The target is bL9, a protein of the large subunit of the bacterial ribosome.

Target sequence: MEVILIQYVDNLGAANEVVNVKNGYARNYLIPRKLAVENNGSNKKQLEERLKQARKKEAAMLAEINSVIAKLKEGPLKLGAKTGTSGKIFGSVTTLQLSRAIREQKGYEIDRKKIHISDEIKELGTYKATIDFGSGHATEVDFEVVAE

Starting binder, a 74-residue minibinder: SREEIDRLYDEMGRRYEEMVRIYRRLARIAEENFSGSPEAQAARRRMARLRAAHKRYARRVLRRIDRLDDELDQ

The predicted pose of the binder on its target:
């Protein structure tokens, strides 16, 4: 019988896929455990609506991500750092500071866990960070460490 | 017997539910962290191992159910 998967099932497929399975497997396992529903006209129409809404949501998310990237690249972020008598940075430059700078200077809330600083920052200067938006979308941004 | 088939489906269902709970927890860790971070990579490796282990288990159970079904048709 044909069923519409409600969620991922090993060896069958992903959520919202239509698959053909043995009747016993569907009736005794998949349907009672809410892993699938019958592929009838009503459930097929609900599937089509779910897919339409998912596409709209994805398009909106990508548009927002692209807008954020464009704004982040308009100019370098500036972070203040304390320097010792040698001119070296006193303390460390953290993803938390960068997250706060993005909010203050660009107006976006970005979780520090989604930020990676690849450079070892010991002096004032310009450095790079990577921001991960998820789903394979990431960007590199420049930031400038300046004297407080 | 049909009773054994029912037990096999029930056990597979319980193990699947446990696997899904663990998988979802690991997926949240992978999503919440930088994709190249040790935490995200470790979570994804565990997710892959968990899926592979359940896939092997489920295949064995379904093959046994198919044999029992064939015996009942005889």

The site has two patches. One, near the target's N-terminus, includes Gln7, Tyr8, Asp10, Asn11, Lys22, Tyr25, Asn28, Tyr29, Arg33 and Leu35, and faces the binder's two helices. The other includes target Lys113, Lys114, His116, Thr130 and Asp132, and meets the end of the binder's first helix and the loop after it. All structures and outcomes here are computed, and none is measured by experiment. Each mutant is built on, and compared with, the best design so far, called the incumbent.

The first mutant combines Tyr9Trp and Glu32Val. Binder Tyr9, in the first helix, packs against target Tyr25, Asn28 and Tyr29, while Glu32, at the end of that helix, only grazes target Lys113 and Lys114. The predicted verdict on the pair is reduced binding. No reliable pose emerges. The larger indole may fit poorly where the tyrosine sat, but the valine could also be responsible.

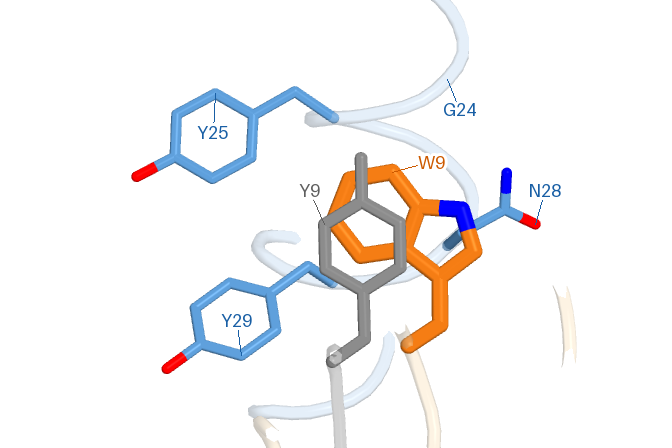
Tyr9Trp beside target Gly24, Tyr25, Asn28 and Tyr29, with the old side chain gray, the new one orange and target residues blue. Each close-up shows one of several predicted models, with close polar atoms joined by dashes; the text follows the consensus of the predictions, so the two can differ.

Glu32Arg comes with Lys55Arg. Binder Glu32 lies at the fringe of the target's lysine pair, and Lys55, in the second helix, rests on target Asn11. Predicted affinity is roughly maintained, and the incumbent stays. The placement of this mutant is uncertain, so the contacts cannot say why a charge reversal near lysines is tolerated.

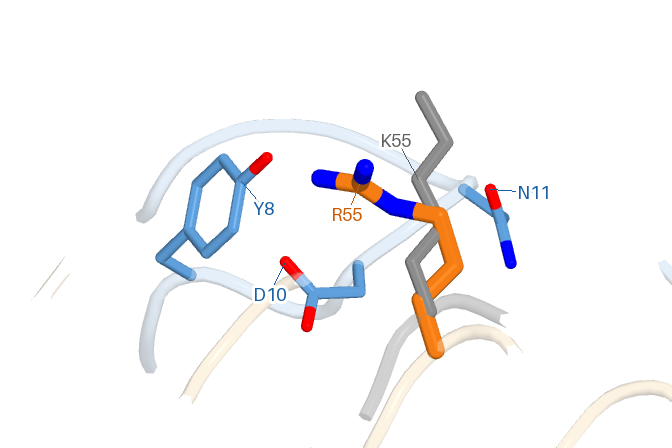
Lys55Arg with target Tyr8, Asp10 and Asn11.

Arg2Gln and Ala52Glu alter the start of the binder's first helix and the middle of its second, where neither original residue has a lasting target contact. The thing to know about this pair is that it leaves the modelled interaction about as it was. The pose is again unsure, though little change is plausible for positions off the interface.

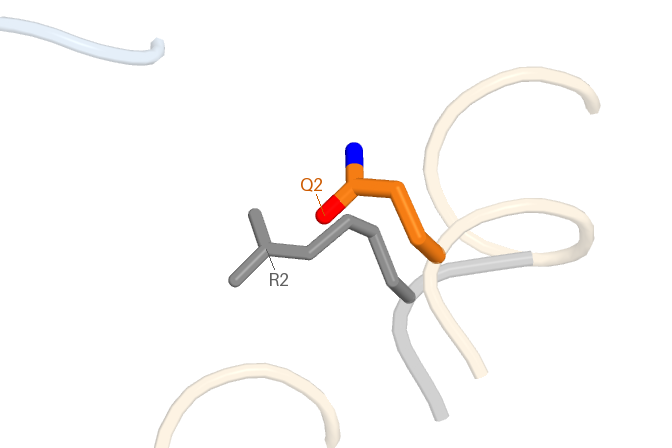
Arg2Gln, with no target residue close enough to be drawn.

Gly13Glu adds a side chain in the binder's first helix, where the glycine just brushes target Tyr29 and Arg33. Think of it as a predicted downgrade to binding. An acid near Arg33 might look attractive, but the mutant yields no dependable pose. Glycine may be leaving room that the helix needs to lie close against the target.

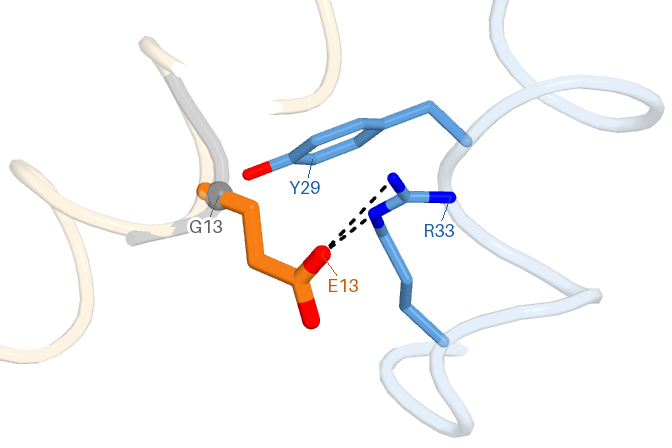
Gly13Glu with target Tyr29 and Arg33.

Asn33Tyr changes a binder loop residue that lightly touches target Lys113, Lys114 and Asp132. For this mutation, the model expects binding to hold. The new ring packs on Lys113, and binder Glu32 now packs and forms a salt bridge with the same lysine. These exposed contacts perhaps repay little more than the cost of ordering flexible side chains, and the mutation is not kept.

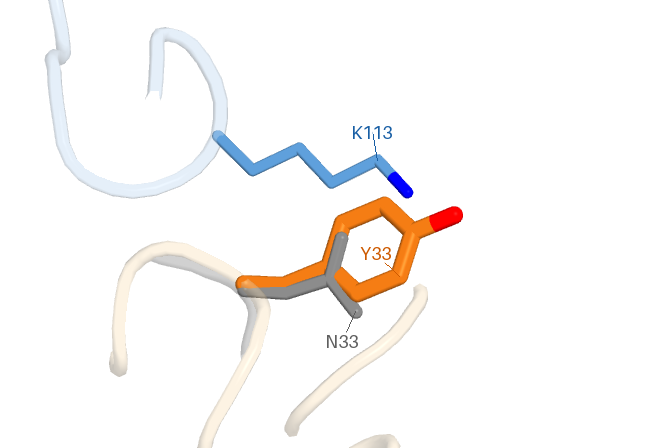
Asn33Tyr against target Lys113.

Glu31Asn is paired with Asn33Asp. Binder Glu31, late in the first helix, hydrogen-bonds through its backbone to target Lys114, and Asn33 sits loosely by Lys113, Lys114 and Asp132. The computed verdict is reduced binding, without a trustworthy pose. Asparagine favors helices less than glutamate and might unsettle that backbone, or the new aspartate might be repelled by target Asp132. The two effects cannot be separated.

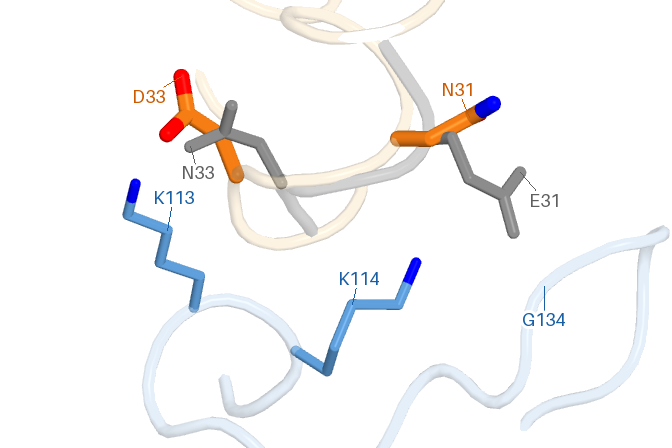
Glu31Asn and Asn33Asp laid onto the earlier design's pose, with target Lys113, Lys114 and Gly134.

Lys55Arg now appears alone, replacing the binder lysine that leans on target Asn11. Relative to the incumbent, predicted affinity is essentially maintained. The arginine still packs on Asn11, and its backbone hydrogen-bonds to that residue. One long, positive side chain seems to serve as well as the other near target Asp10, and the lysine stays.

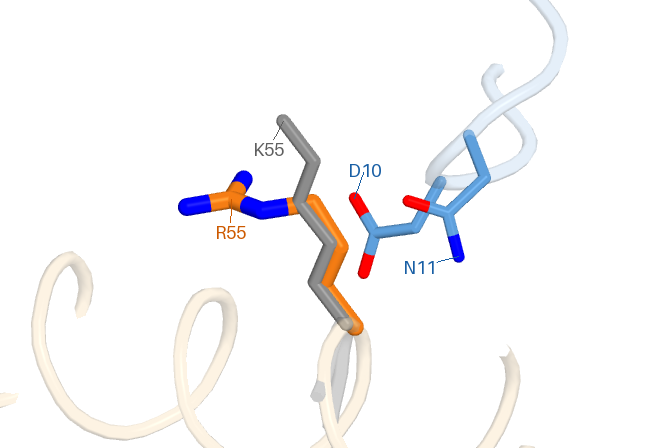
Lys55Arg beside target Asp10 and Asn11.

Glu32Ala and Asp66Asn each remove an acid from the binder. Glu32 skims target Lys113 and Lys114, while Asp66, in the second helix, forms a salt bridge with target Lys22. The thing to know here is that the modelled interaction hardly changes. Ala32 remains marginal, and Asn66 keeps only faint contact with Lys22. The lost bridge probably contributes little, as is common for exposed ion pairs. The starting design remains the incumbent.

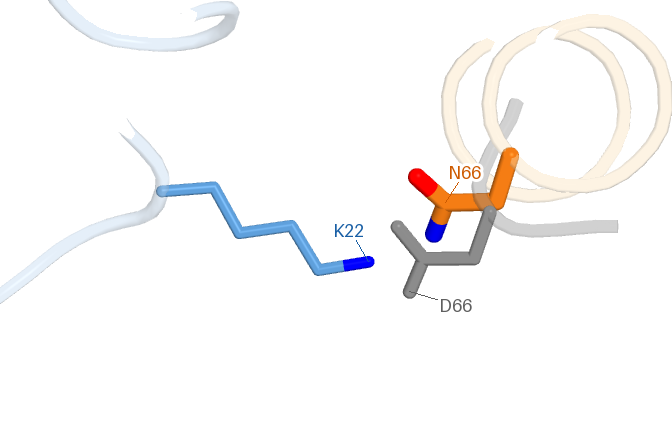
Asp66Asn near target Lys22.

Tyr16His puts a smaller ring in the binder's first helix, where the tyrosine hydrogen-bonds to the backbone of target Tyr8 and packs on Leu35. Think of this one as a large upgrade to predicted binding. Histidine keeps the Leu35 packing and hydrogen-bonds to target Gln7 instead, while binder Arg51 loses its salt bridge with target Asp10. The compact imidazole may reach a polar partner while letting the helix settle more comfortably. This mutant becomes the incumbent.

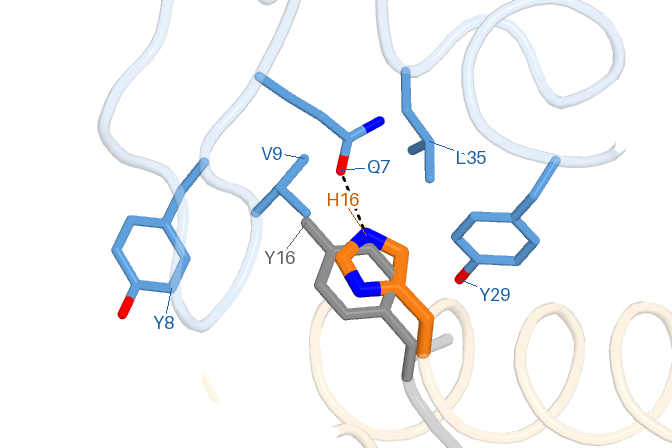
Tyr16His among target Gln7, Tyr8, Val9, Tyr29 and Leu35.

Phe34Trp and Ala58Ser are added to that design. Binder Phe34, in the loop, makes a backbone-to-backbone hydrogen bond with target Lys113 and packs on His116, Thr130 and Asp132. Ala58, in the second helix, scarcely meets target Asn11. The model expects binding to rise. Trp34 retains the backbone bond and the packing on His116 and Asp132, trading Thr130 for Lys114, and Ser58 hydrogen-bonds to Asn11. The broader ring, the new hydroxyl or both could account for the gain, and both carry forward.

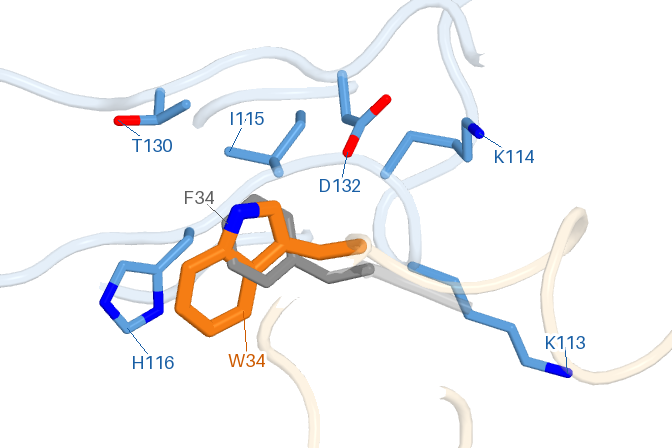
Phe34Trp with target Lys113, Lys114, Ile115, His116, Thr130 and Asp132.

Lys55Tyr replaces a binder lysine that, in the current incumbent, packs on target Asp10 and bonds through its backbone to Asn11. The modelled verdict is reduced binding. Tyrosine keeps the backbone bond and packs on Asn11, but the Asp10 contact goes, as does the hydrogen bond from binder Arg59 to Asn11. Since arginine was tolerated earlier, this spot seems to prefer a flexible, positive side chain to a rigid, neutral ring.

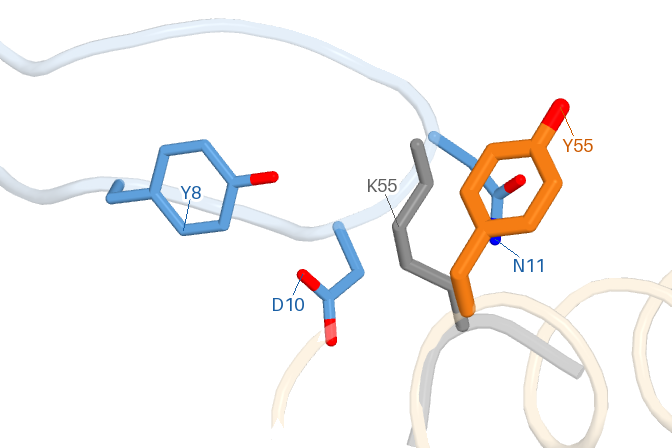
Lys55Tyr with target Tyr8, Asp10 and Asn11.

Met19Tyr changes a residue in the binder's first helix that packs on target Tyr8. Predicted affinity decreases from the incumbent's. The tyrosine packs on and hydrogen-bonds to target Asp10 in place of Tyr8, and binder Glu31 gains a hydrogen bond to the backbone of target Ser135. The new polar contacts apparently do not make up for a pliable, nonpolar methionine against an aromatic ring.

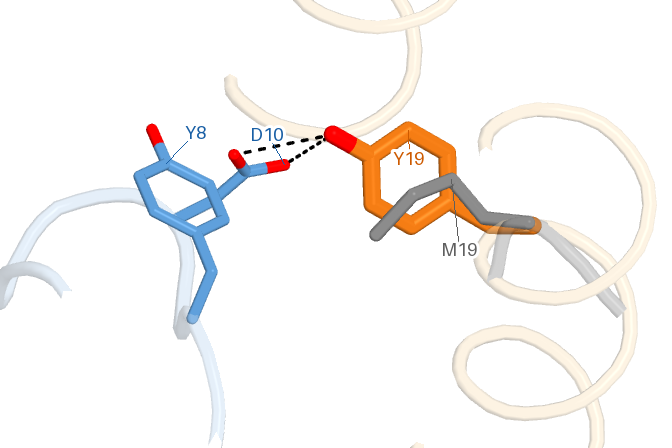
Met19Tyr near target Tyr8 and Asp10.

Met12Leu and Arg51Tyr affect one binder helix each. Met12 lies against target Tyr29, and Arg51 against target Tyr8. The thing to know about the combination is that it weakens the predicted interaction. Both replacements keep that packing, with Leu12 adding a backbone hydrogen bond to Tyr29 and Tyr51 a hydrogen bond to Tyr8. The contacts do not explain the drop, and neither mutation can be singled out.

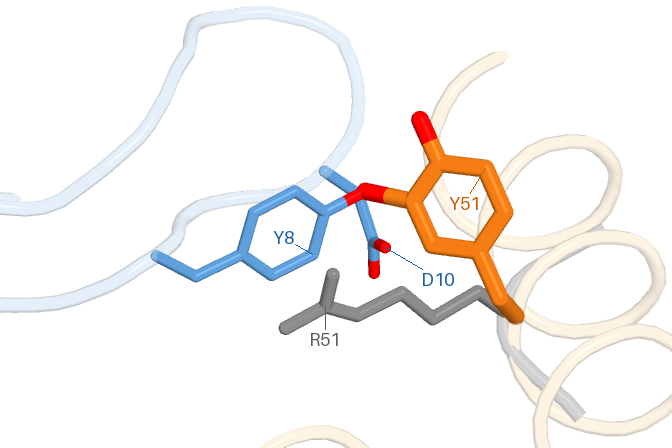
Arg51Tyr beside target Tyr8 and Asp10.

Tyr9Val is combined with Arg59Gln. Binder Tyr9 nestles among target Tyr25, Asn28 and Tyr29, and Arg59, in the second helix, hydrogen-bonds to target Asn11. Think of the pair as a large downgrade to computed binding. No convincing pose is found. Valine probably cannot fill the tyrosine's space, and glutamine may fall short of Asn11. Both mutants that replace Tyr9 fare worse, although each carries a second mutation.

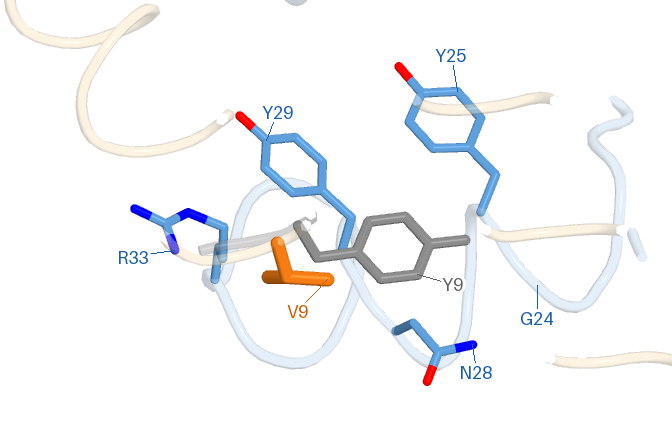
Tyr9Val with target Gly24, Tyr25, Asn28, Tyr29 and Arg33.

Glu32Asp comes with Ala52Glu. Binder Glu32 is in glancing contact with target Lys113 and Lys114, and Ala52 has no consistent partner on the target. For this pair, the model expects binding to rise, and it becomes the incumbent. Asp32 is still peripheral and Glu52 still makes no stable contact, so the contacts leave the gain unexplained. Ala52Glu appeared earlier in a neutral mutant, but with another partner and background, so neither mutation can be credited alone.

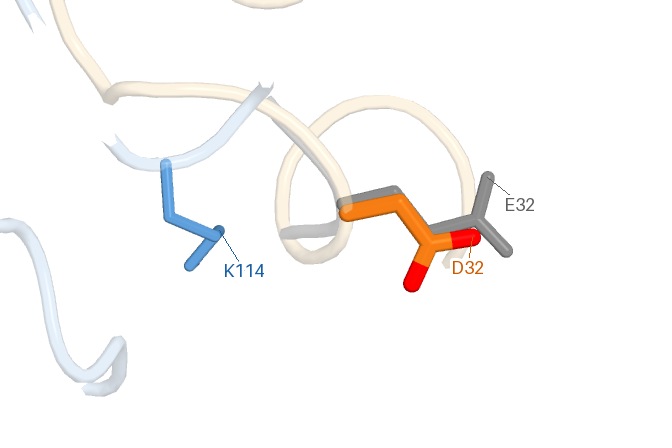
Glu32Asp near target Lys114.

Asp10Lys is paired with Arg51Ala. The binder's Asp10, in the first helix, forms a salt bridge with target Arg33, and binder Arg51 packs on target Tyr8. The predicted verdict is sharply reduced binding. Lys10 barely reaches Arg33, while Ala51 leaves Tyr8 and only skirts the target's Asp10. Facing an arginine with a positive charge and uncovering an aromatic ring are both plausible costs, in unknown proportion.

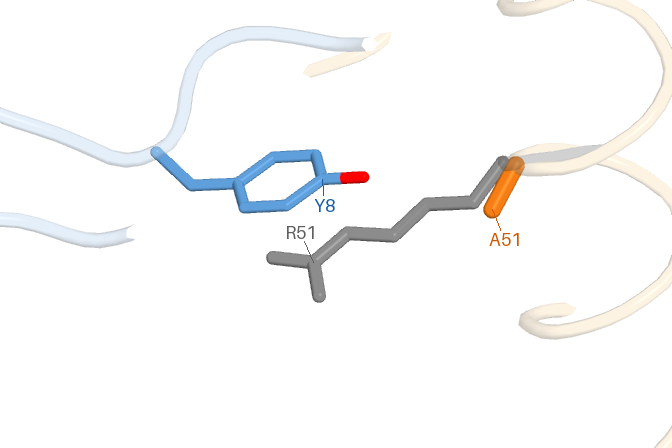
Arg51Ala beside target Tyr8.

The best design overall carries Tyr16His, Glu32Asp, Phe34Trp, Ala52Glu and Ala58Ser. It is predicted to bind far better than the starting binder, and its interface is modelled with confidence.

Final sequence: SREEIDRLYDEMGRRHEEMVRIYRRLARIAEDNWSGSPEAQAARRRMARLREAHKRYSRRVLRRIDRLDDELDQ

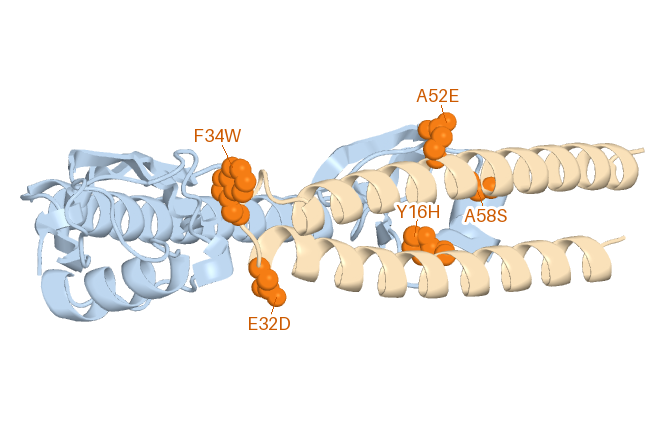
The whole final complex, with the target pale blue, the binder pale orange and the side chains that differ from the start as orange spheres.

On the binder's first helix, the predictions most clearly favor histidine at position 16, a small polar ring that bonds to target Gln7 and packs on Leu35. Around it they favor keeping Tyr9 against target Tyr25, Asn28 and Tyr29, glycine at 13, and methionines at 12 and 19 against target Tyr29 and Tyr8. Binder Asp10 and Glu17 supply acids for target Arg33.

On the second helix, the favored design sets Arg51 on target Tyr8 and Leu62 on target Tyr25, and surrounds target Asn11 with a long basic residue at 55, serine at 58 and arginine at 59. At the other patch, binder Glu31 and Trp34 make backbone bonds to target Lys114 and Lys113, the indole covers His116, and binder Ser35 bonds to target Asp132. The support for Trp34 and Ser58 is joint, as it is for Asp32 and Glu52, while the salt bridge from binder Asp66 appears dispensable.

The predictions disfavor glutamate at binder position 13 and tyrosine at 19 or 55. On the weaker evidence of paired mutations, they also argue against replacing Tyr9, Met12, Glu31, Arg51 or Arg59, or reversing the charge at 10. An added hydrogen bond or salt bridge is not enough by itself to raise predicted binding, which seems to depend more on how well each side chain's size and flexibility suit its place.